The target is a DUF2508 family protein from Oceanobacillus profundus.

Target sequence: MDFLDEDLPKAEKESKDFSNSMFMATYHGYQKDYYQIANYLESAAKSARRLAEMQKQKKLYDQARNLLYLIEQEEIRRFYP

Starting minibinder sequence: MRELRRRANRELEALLDAARGYIDYEVVVALAELGKKFAREGIEEGARRVIREVRRIEREVASR

Predicted complex (target, then binder):
Amino acid sequence: MDFLDEDLPKAEKESKDFSNSMFMATYHGYQKDYYQIANYLESAAKSARRLAEMQKQKKLYDQARNLLYLIEQEEIRRFYP
Amino acid sequence: MRELRRRANRELEALLDAARGYIDYEVVVALAELGKKFAREGIEEGARRVIREVRRIEREVASR
């Protein structure tokens, strides 16, 4: 998963909102309605930014676990030469 | 220094390969913001291209 378990419901909602915004931007693209295209791309960017923030938290969590693993391996190496 | 960065890039690339279908939403944000700017300035080809690329990324994830 790309998200923390606690964020999964919100990530699902934001993903659906993102997809809906992109569909609307595509739809108005066929009509060359650039005002509405910009409006829906702005909405898509907001949803994507919220997803990016949740994704960043997942990455930071994984990085912290990887760092703890490396520290633990270094202590094992020193303790058992 | 260059060797250290090359090693970090290889590890990052391996993680991304293992997580195929993984979207980098910071890139998606940047693309959507650029497309919005093109649309507001009336640059049809730019706006259309951004929409196409974002839709391609979306399909790539959905094909997971």

Every structure and binding outcome here is a computed prediction, not a measurement.

Trial 1 is R55Y. The binder's Arg55, on helix 3, lies against the target's Thr26 and hydrogen bonds to it. With tyrosine there, does the binder hold on any differently?

Prediction: Yes, it loses hold, and the starting design remains the incumbent, the best so far. The variant has no reliable bound position. Perhaps a rigid ring cannot reproduce the reach and hydrogen bonding of a flexible arginine.

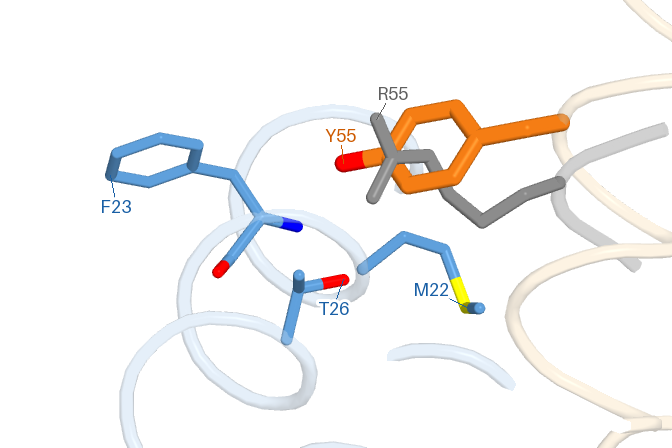
R55Y beside target Met22, Phe23 and Thr26, with the old side chain gray, the new one orange and target residues blue. Throughout, dashed lines are the polar contacts of just the one model drawn; a bond that most other predictions lack is treated as absent in the text.

Trial 2 is V29A, on helix 2, where the binder's Val29 rests against target Ala48 and Arg49. Does this swap cost us anything in binding?

Prediction: Yes, a great deal of binding is lost, so valine stays. The variant cannot be placed on the target with confidence. Alanine is probably too short to cover the surface that valine buries.

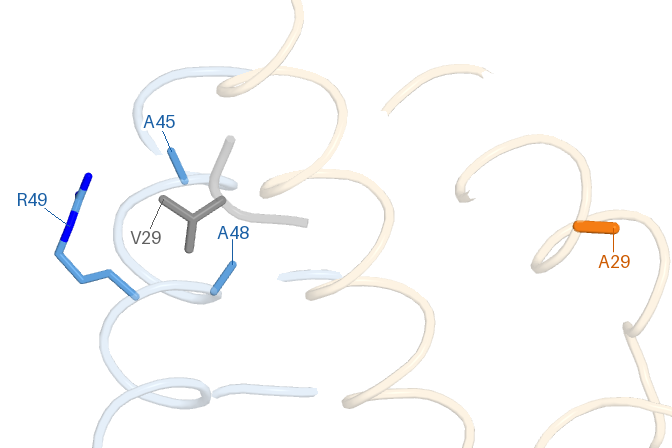
V29A overlaid on the incumbent's pose, near target Ala45, Ala48 and Arg49.

Trial 3 is G42E. The binder's Gly42 sits in the loop between helices 2 and 3 and makes no consistent contact with the target. Is affinity likely to rise or fall?

Prediction: It is likely to fall sharply, and the incumbent stands. No dependable complex emerges, and with no contact to lose at this position, the contacts do not explain why.

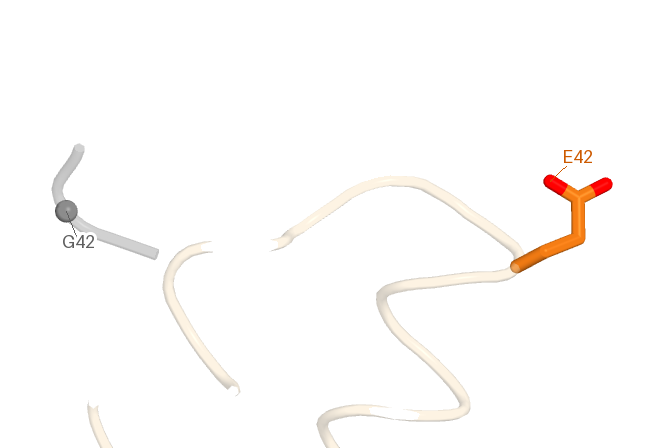
G42E overlaid on the incumbent's pose, with no target residue close enough to draw.

Trial 4 is E33R/I51M. On binder helix 2, Glu33 touches target Ala45 and forms a salt bridge with target Arg49. On helix 3, Ile51 meets target Ala25, Thr26 and Leu41. Would you expect this pair to destabilise the complex?

Prediction: Yes, severely, and neither swap is kept. The binding arrangement becomes uncertain. Arginine may be repelled by the target's Arg49, and methionine may fit less snugly than isoleucine, but we cannot separate their effects.

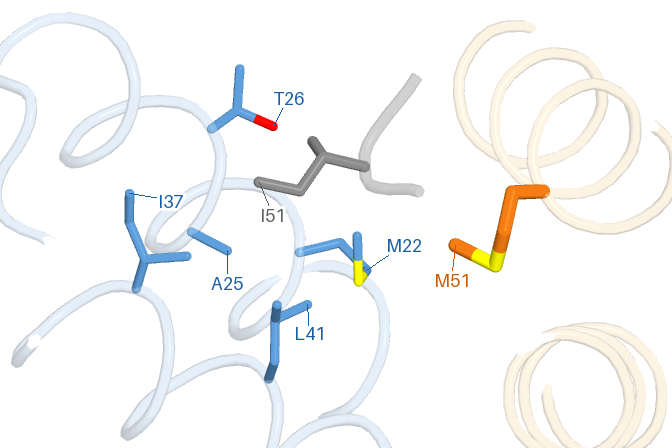
I51M overlaid on the incumbent's pose, among target Met22, Ala25, Thr26, Ile37 and Leu41.

Trial 5 is V54I. The binder's Val54, on helix 3, touches target Phe18 and Met22. If we swap in isoleucine, does the grip change?

Prediction: Yes, the binder holds on better, and this variant becomes the incumbent. Ile54 keeps the same partners, while binder Arg40 loses contact with target Ala38. The extra carbon plausibly fills the space beside two hydrophobic side chains more completely.

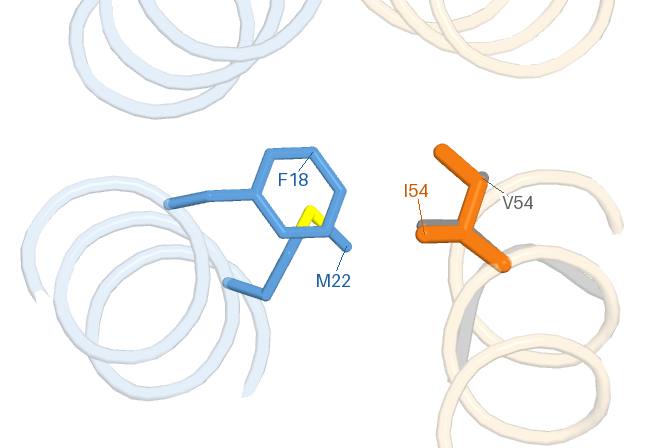
V54I beside target Phe18 and Met22.

Trial 6 repeats G42E, now with Ile54 in the binder. The loop glycine still has no regular partner on the target. Is there a cost in binding?

Prediction: Yes, a large one, and glycine is retained. Again there is no trustworthy bound structure from which to read a cause.

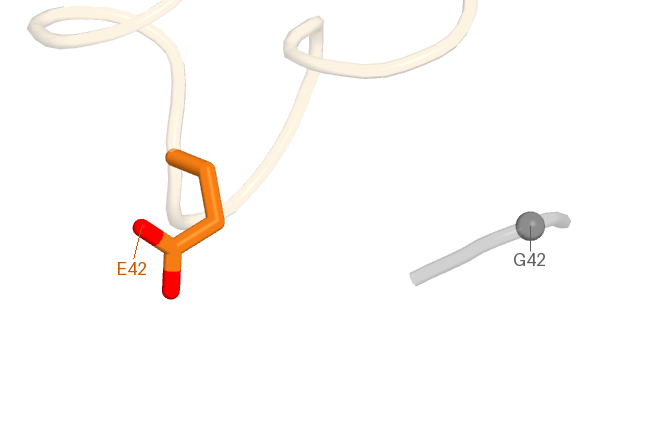
G42E overlaid on the Ile54 design's pose, with no target residue near enough to show.

Trial 7 is K36A. The binder's Lys36, on helix 2, lies against target Ala38 and Glu42. Is the variant likely to gain or lose affinity?

Prediction: It is likely to gain, and K36A joins V54I in the incumbent. Ala36 touches target Leu41. Binder Arg40 regains target Ala38 and hydrogen bonds to target Asn39, while binder Glu33 leaves target Ala45. The lysine has no salt bridge to give up despite its acidic neighbour, so trimming it may simply let the helix settle more comfortably.

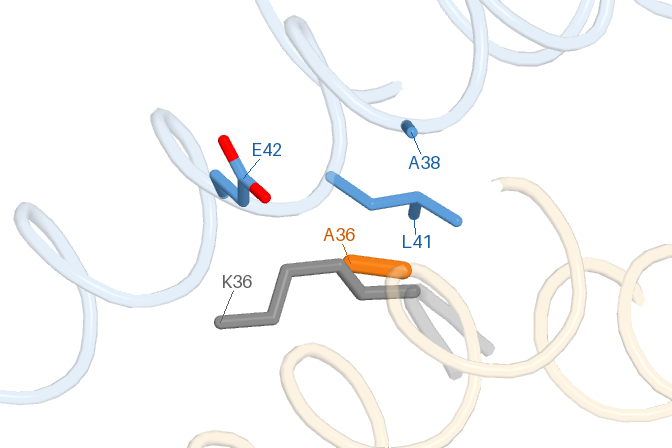
K36A near target Ala38, Leu41 and Glu42.

Trial 8 is E3Q/E58D. The binder's Glu3, on helix 1, has no lasting target contact, while its Glu58, on helix 3, leans on target Phe18. Should we expect a less stable complex?

Prediction: Yes, the complex is likely destabilised, and the pair is dropped. Gln3 stays out of the interface, and Asp58 only grazes target Phe18 and Ser19. Aspartate keeps the charge but is a carbon shorter, so lost reach is a possible cause, though this trial alone cannot establish it.

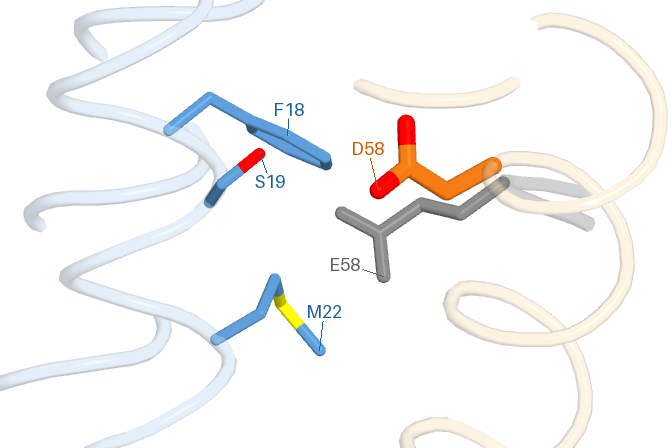
E58D near target Phe18, Ser19 and Met22.

Trial 9 is R48L. The binder's Arg48, on helix 3, does not consistently touch the target. With leucine there, does the binder hold on any differently?

Prediction: Not really, so the incumbent stays. Leu48 reaches target Gly29, while binder Glu26 parts from target Ala52. The new contact may be too peripheral to matter, or the changes may cancel.

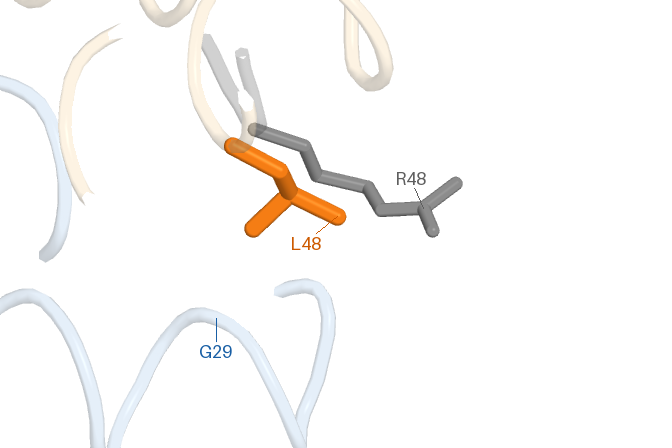
R48L beside target Gly29.

Trial 10 is E3Q alone, at the binder's helix 1 position outside the interface. Does removing this charge cost us any binding?

Prediction: No, binding holds about level, and the swap is not adopted. Gln3 finds no partner, and the hydrogen bond from binder Arg40 to target Asn39 disappears without evident penalty. This points to E58D as the likely source of the loss in trial 8.

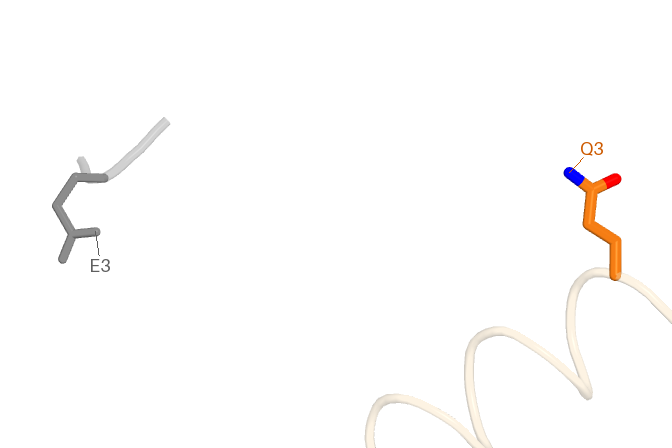
E3Q with the earlier binder overlaid on the new pose and no target residue close enough to draw.

Trial 11 is E44M. The binder's Glu44, on helix 3, forms a salt bridge with target Lys32, and both touches and hydrogen bonds to target Tyr34. Is affinity likely to go up or down?

Prediction: Likely neither, and glutamate stays. Met44 lies against target Lys32, Tyr34 and Ile37, and binder Arg40 again loses its bond to target Asn39. Nonpolar packing seems to make up for the polar interactions surrendered.

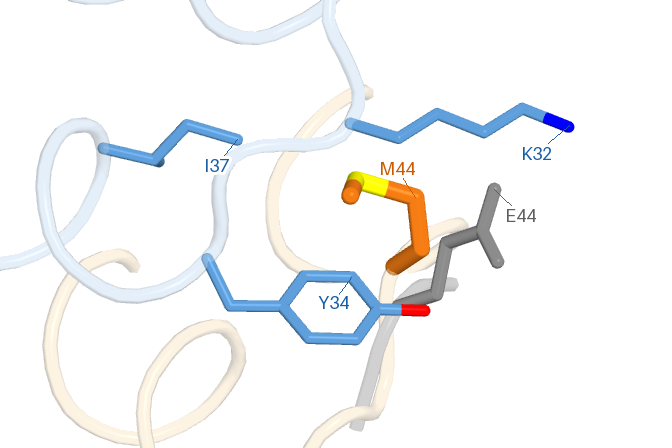
E44M among target Lys32, Tyr34 and Ile37.

Trial 12 is A39G/E44D. The binder's Ala39, on helix 2, nestles against target Ile37 and Ala38, while its Glu44 engages target Lys32 and Tyr34. Would you expect these swaps to destabilise the complex?

Prediction: Yes, greatly, and both are discarded. No convincing bound arrangement appears. Glycine removes a packing methyl group and may loosen the helix, while aspartate may fall short of glutamate's partners. Either or both could be responsible.

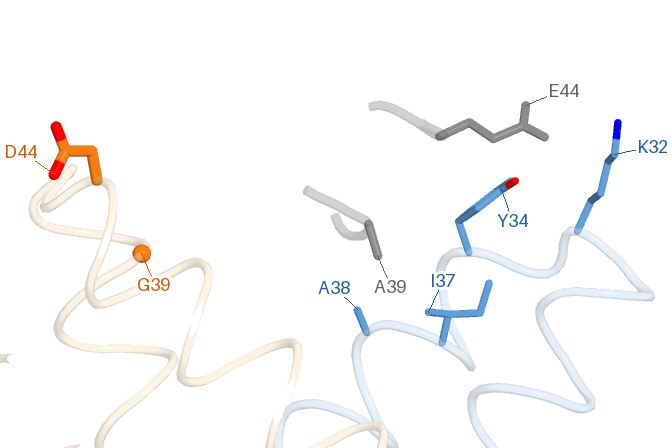
A39G/E44D overlaid on the incumbent's pose, near target Lys32, Tyr34, Ile37 and Ala38.

Trial 13 is V29W, at the binder valine that touches target Ala48 and Arg49. If we swap in tryptophan, does the hold change?

Prediction: Not appreciably, and valine remains. Trp29 covers target Ala45 as well as Ala48 and Arg49, and binder Ala32 picks up target Ala44. In exchange, binder Glu26 and Val28 lose target Ala52 and Ala48 respectively, and binder Glu33 loses its salt bridge. The site seems to need more bulk than alanine offers, while a large ring merely trades some contacts for others.

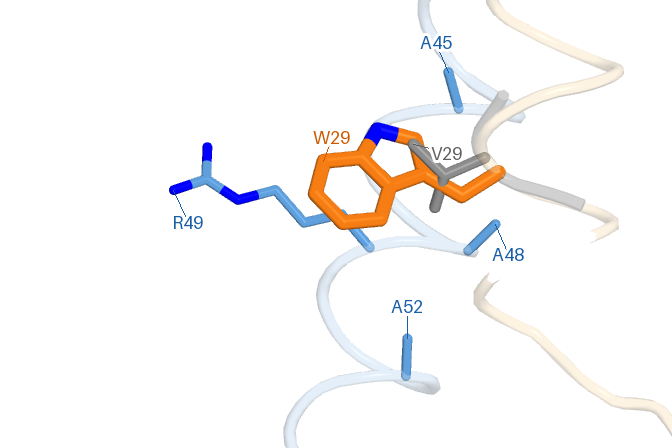
V29W near target Ala45, Ala48, Arg49 and Ala52.

Trial 14 is L15Y/E58R. The binder's Leu15, on helix 1, has no regular target contact, and its Glu58 touches target Phe18. Does the pair cost us anything?

Prediction: Yes, much binding is lost, and the incumbent stands. Tyr15 just brushes target Asp62. Arg58 keeps target Phe18 and hydrogen bonds to target Ser19, while binder Arg40 loses its bond to target Asn39. These contacts do not explain so large a drop, and neither swap can be singled out.

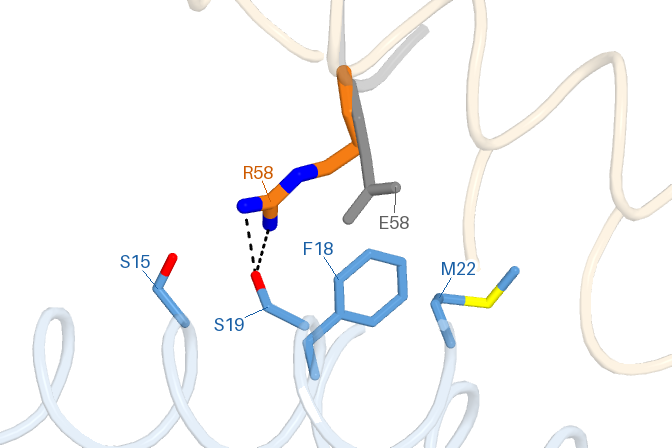
E58R near target Ser15, Phe18, Ser19 and Met22.

Trial 15 is I51Y. In the incumbent, Ile51 sits among target Met22, Ala25 and Leu41. Is tyrosine likely to gain or lose us affinity?

Prediction: It is likely to lose a great deal, so isoleucine stays. Tyr51 touches target Met22 and Thr26 and hydrogen bonds to the latter, but leaves Ala25 and Leu41. The bond from binder Arg40 to target Asn39 also goes. The long, polar-tipped ring probably fits this hydrophobic patch poorly, and its hydrogen bond does not appear to compensate.

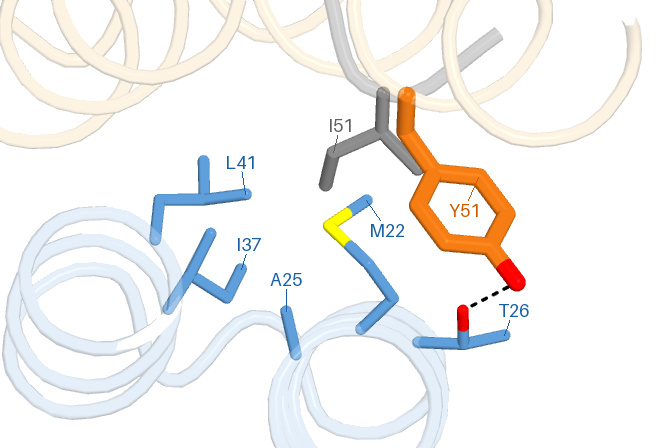
I51Y among target Met22, Ala25, Thr26, Ile37 and Leu41.

Trial 16 is I23S/G42E, changing both binder loops. The backbone of Ile23 hydrogen bonds to target Gln55, while Gly42 has no settled contact. Would you expect the complex to be destabilised?

Prediction: No, it is likely stabilised, and both swaps enter the incumbent. The binder's new Glu42 rests on target Tyr34, and Ser23 only skims target Gln55 and Lys59. Binder Tyr25 loses its backbone hydrogen bond to target Gln55, and binder Glu26 and Arg40 lose target Ala52 and Ala38 respectively.

G42E alone fares very badly in two trials, so its effect appears to depend on context. Perhaps the two loop changes together alter how the binder sits, but the contacts do not settle this, and without a trial of I23S alone the credit belongs to the pair.

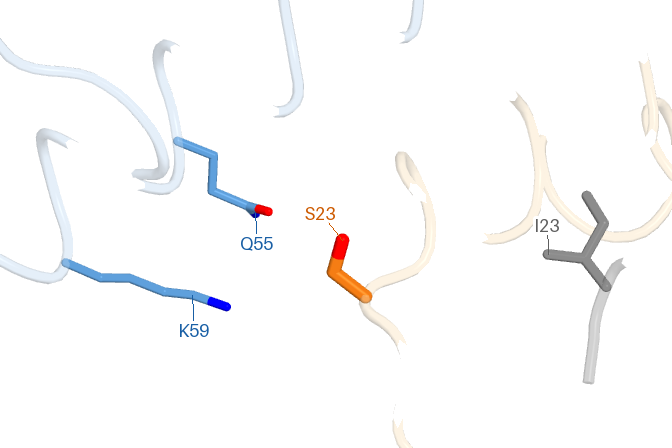
I23S near target Gln55 and Lys59, with the earlier binder overlaid on the new pose.

Trial 17 is E33Q. The binder's Glu33 forms a salt bridge with target Arg49. If we swap in glutamine, similar in size but neutral, does the binder hold on any differently?

Prediction: Yes, it loses much of its hold, and glutamate is kept. The variant has no well-defined place on the target. Lost attraction to Arg49 is a reasonable explanation, although V29W gives up the same bridge at no net cost, possibly because tryptophan supplies packing in its place.

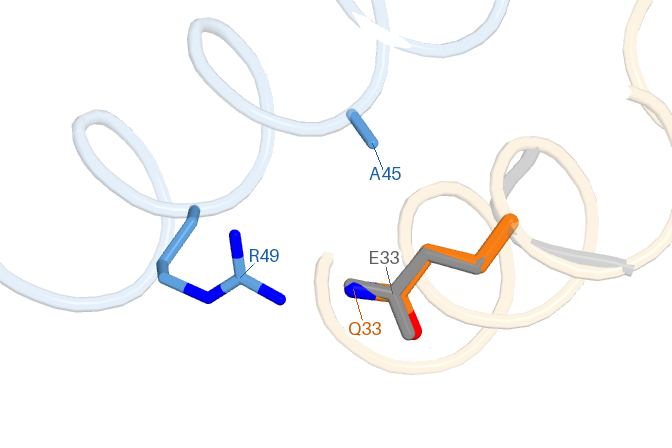
E33Q overlaid on the incumbent's pose, near target Ala45 and Arg49.

The best design overall carries I23S/K36A/G42E/V54I. It is predicted to bind far better than the starting design, with a confidently modelled interface.

Final sequence: MRELRRRANRELEALLDAARGYSDYEVVVALAELGAKFAREEIEEGARRVIREIRRIEREVASR

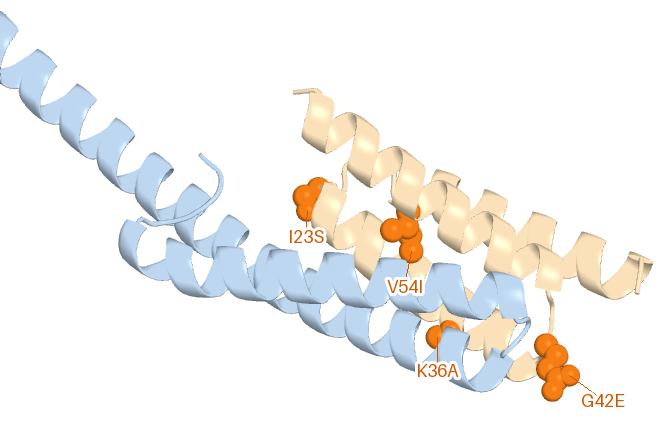
The whole final complex, with the target pale blue, the binder pale orange and side chains that differ from the start as orange spheres.

So what does this target want from a binder? On helix 3, the predictions favor branched hydrophobic side chains: Ile51 against target Met22, Ala25 and Leu41, and Ile54 against target Phe18 and Met22. Beside them they favor long polar residues, with Arg55 hydrogen bonding to target Thr26 and the Met22 backbone, and Glu58 reaching target Phe18. Binder position 44 accepts either glutamate or methionine against target Lys32 and Tyr34.

On helix 2, they favor at least valine's bulk at position 29, a negative charge at 33 facing target Arg49, and a small alanine at 36, which in the final model touches target Ala38 and Glu42. Binder Tyr25 spans target Phe3, Leu51, Ala52 and Gln55, binder Val28, Ala32 and Ala39 add close packing, and binder Arg40 pairs with target Glu42, though none of these is varied on its own.

The predictions disfavor tyrosine at binder positions 51 and 55, alanine at 29, glutamine at 33 and probably aspartate at 58, as well as the pairs E33R/I51M, A39G/E44D and L15Y/E58R. Among the designs tried, they favor glutamate at binder position 42 only together with serine at 23.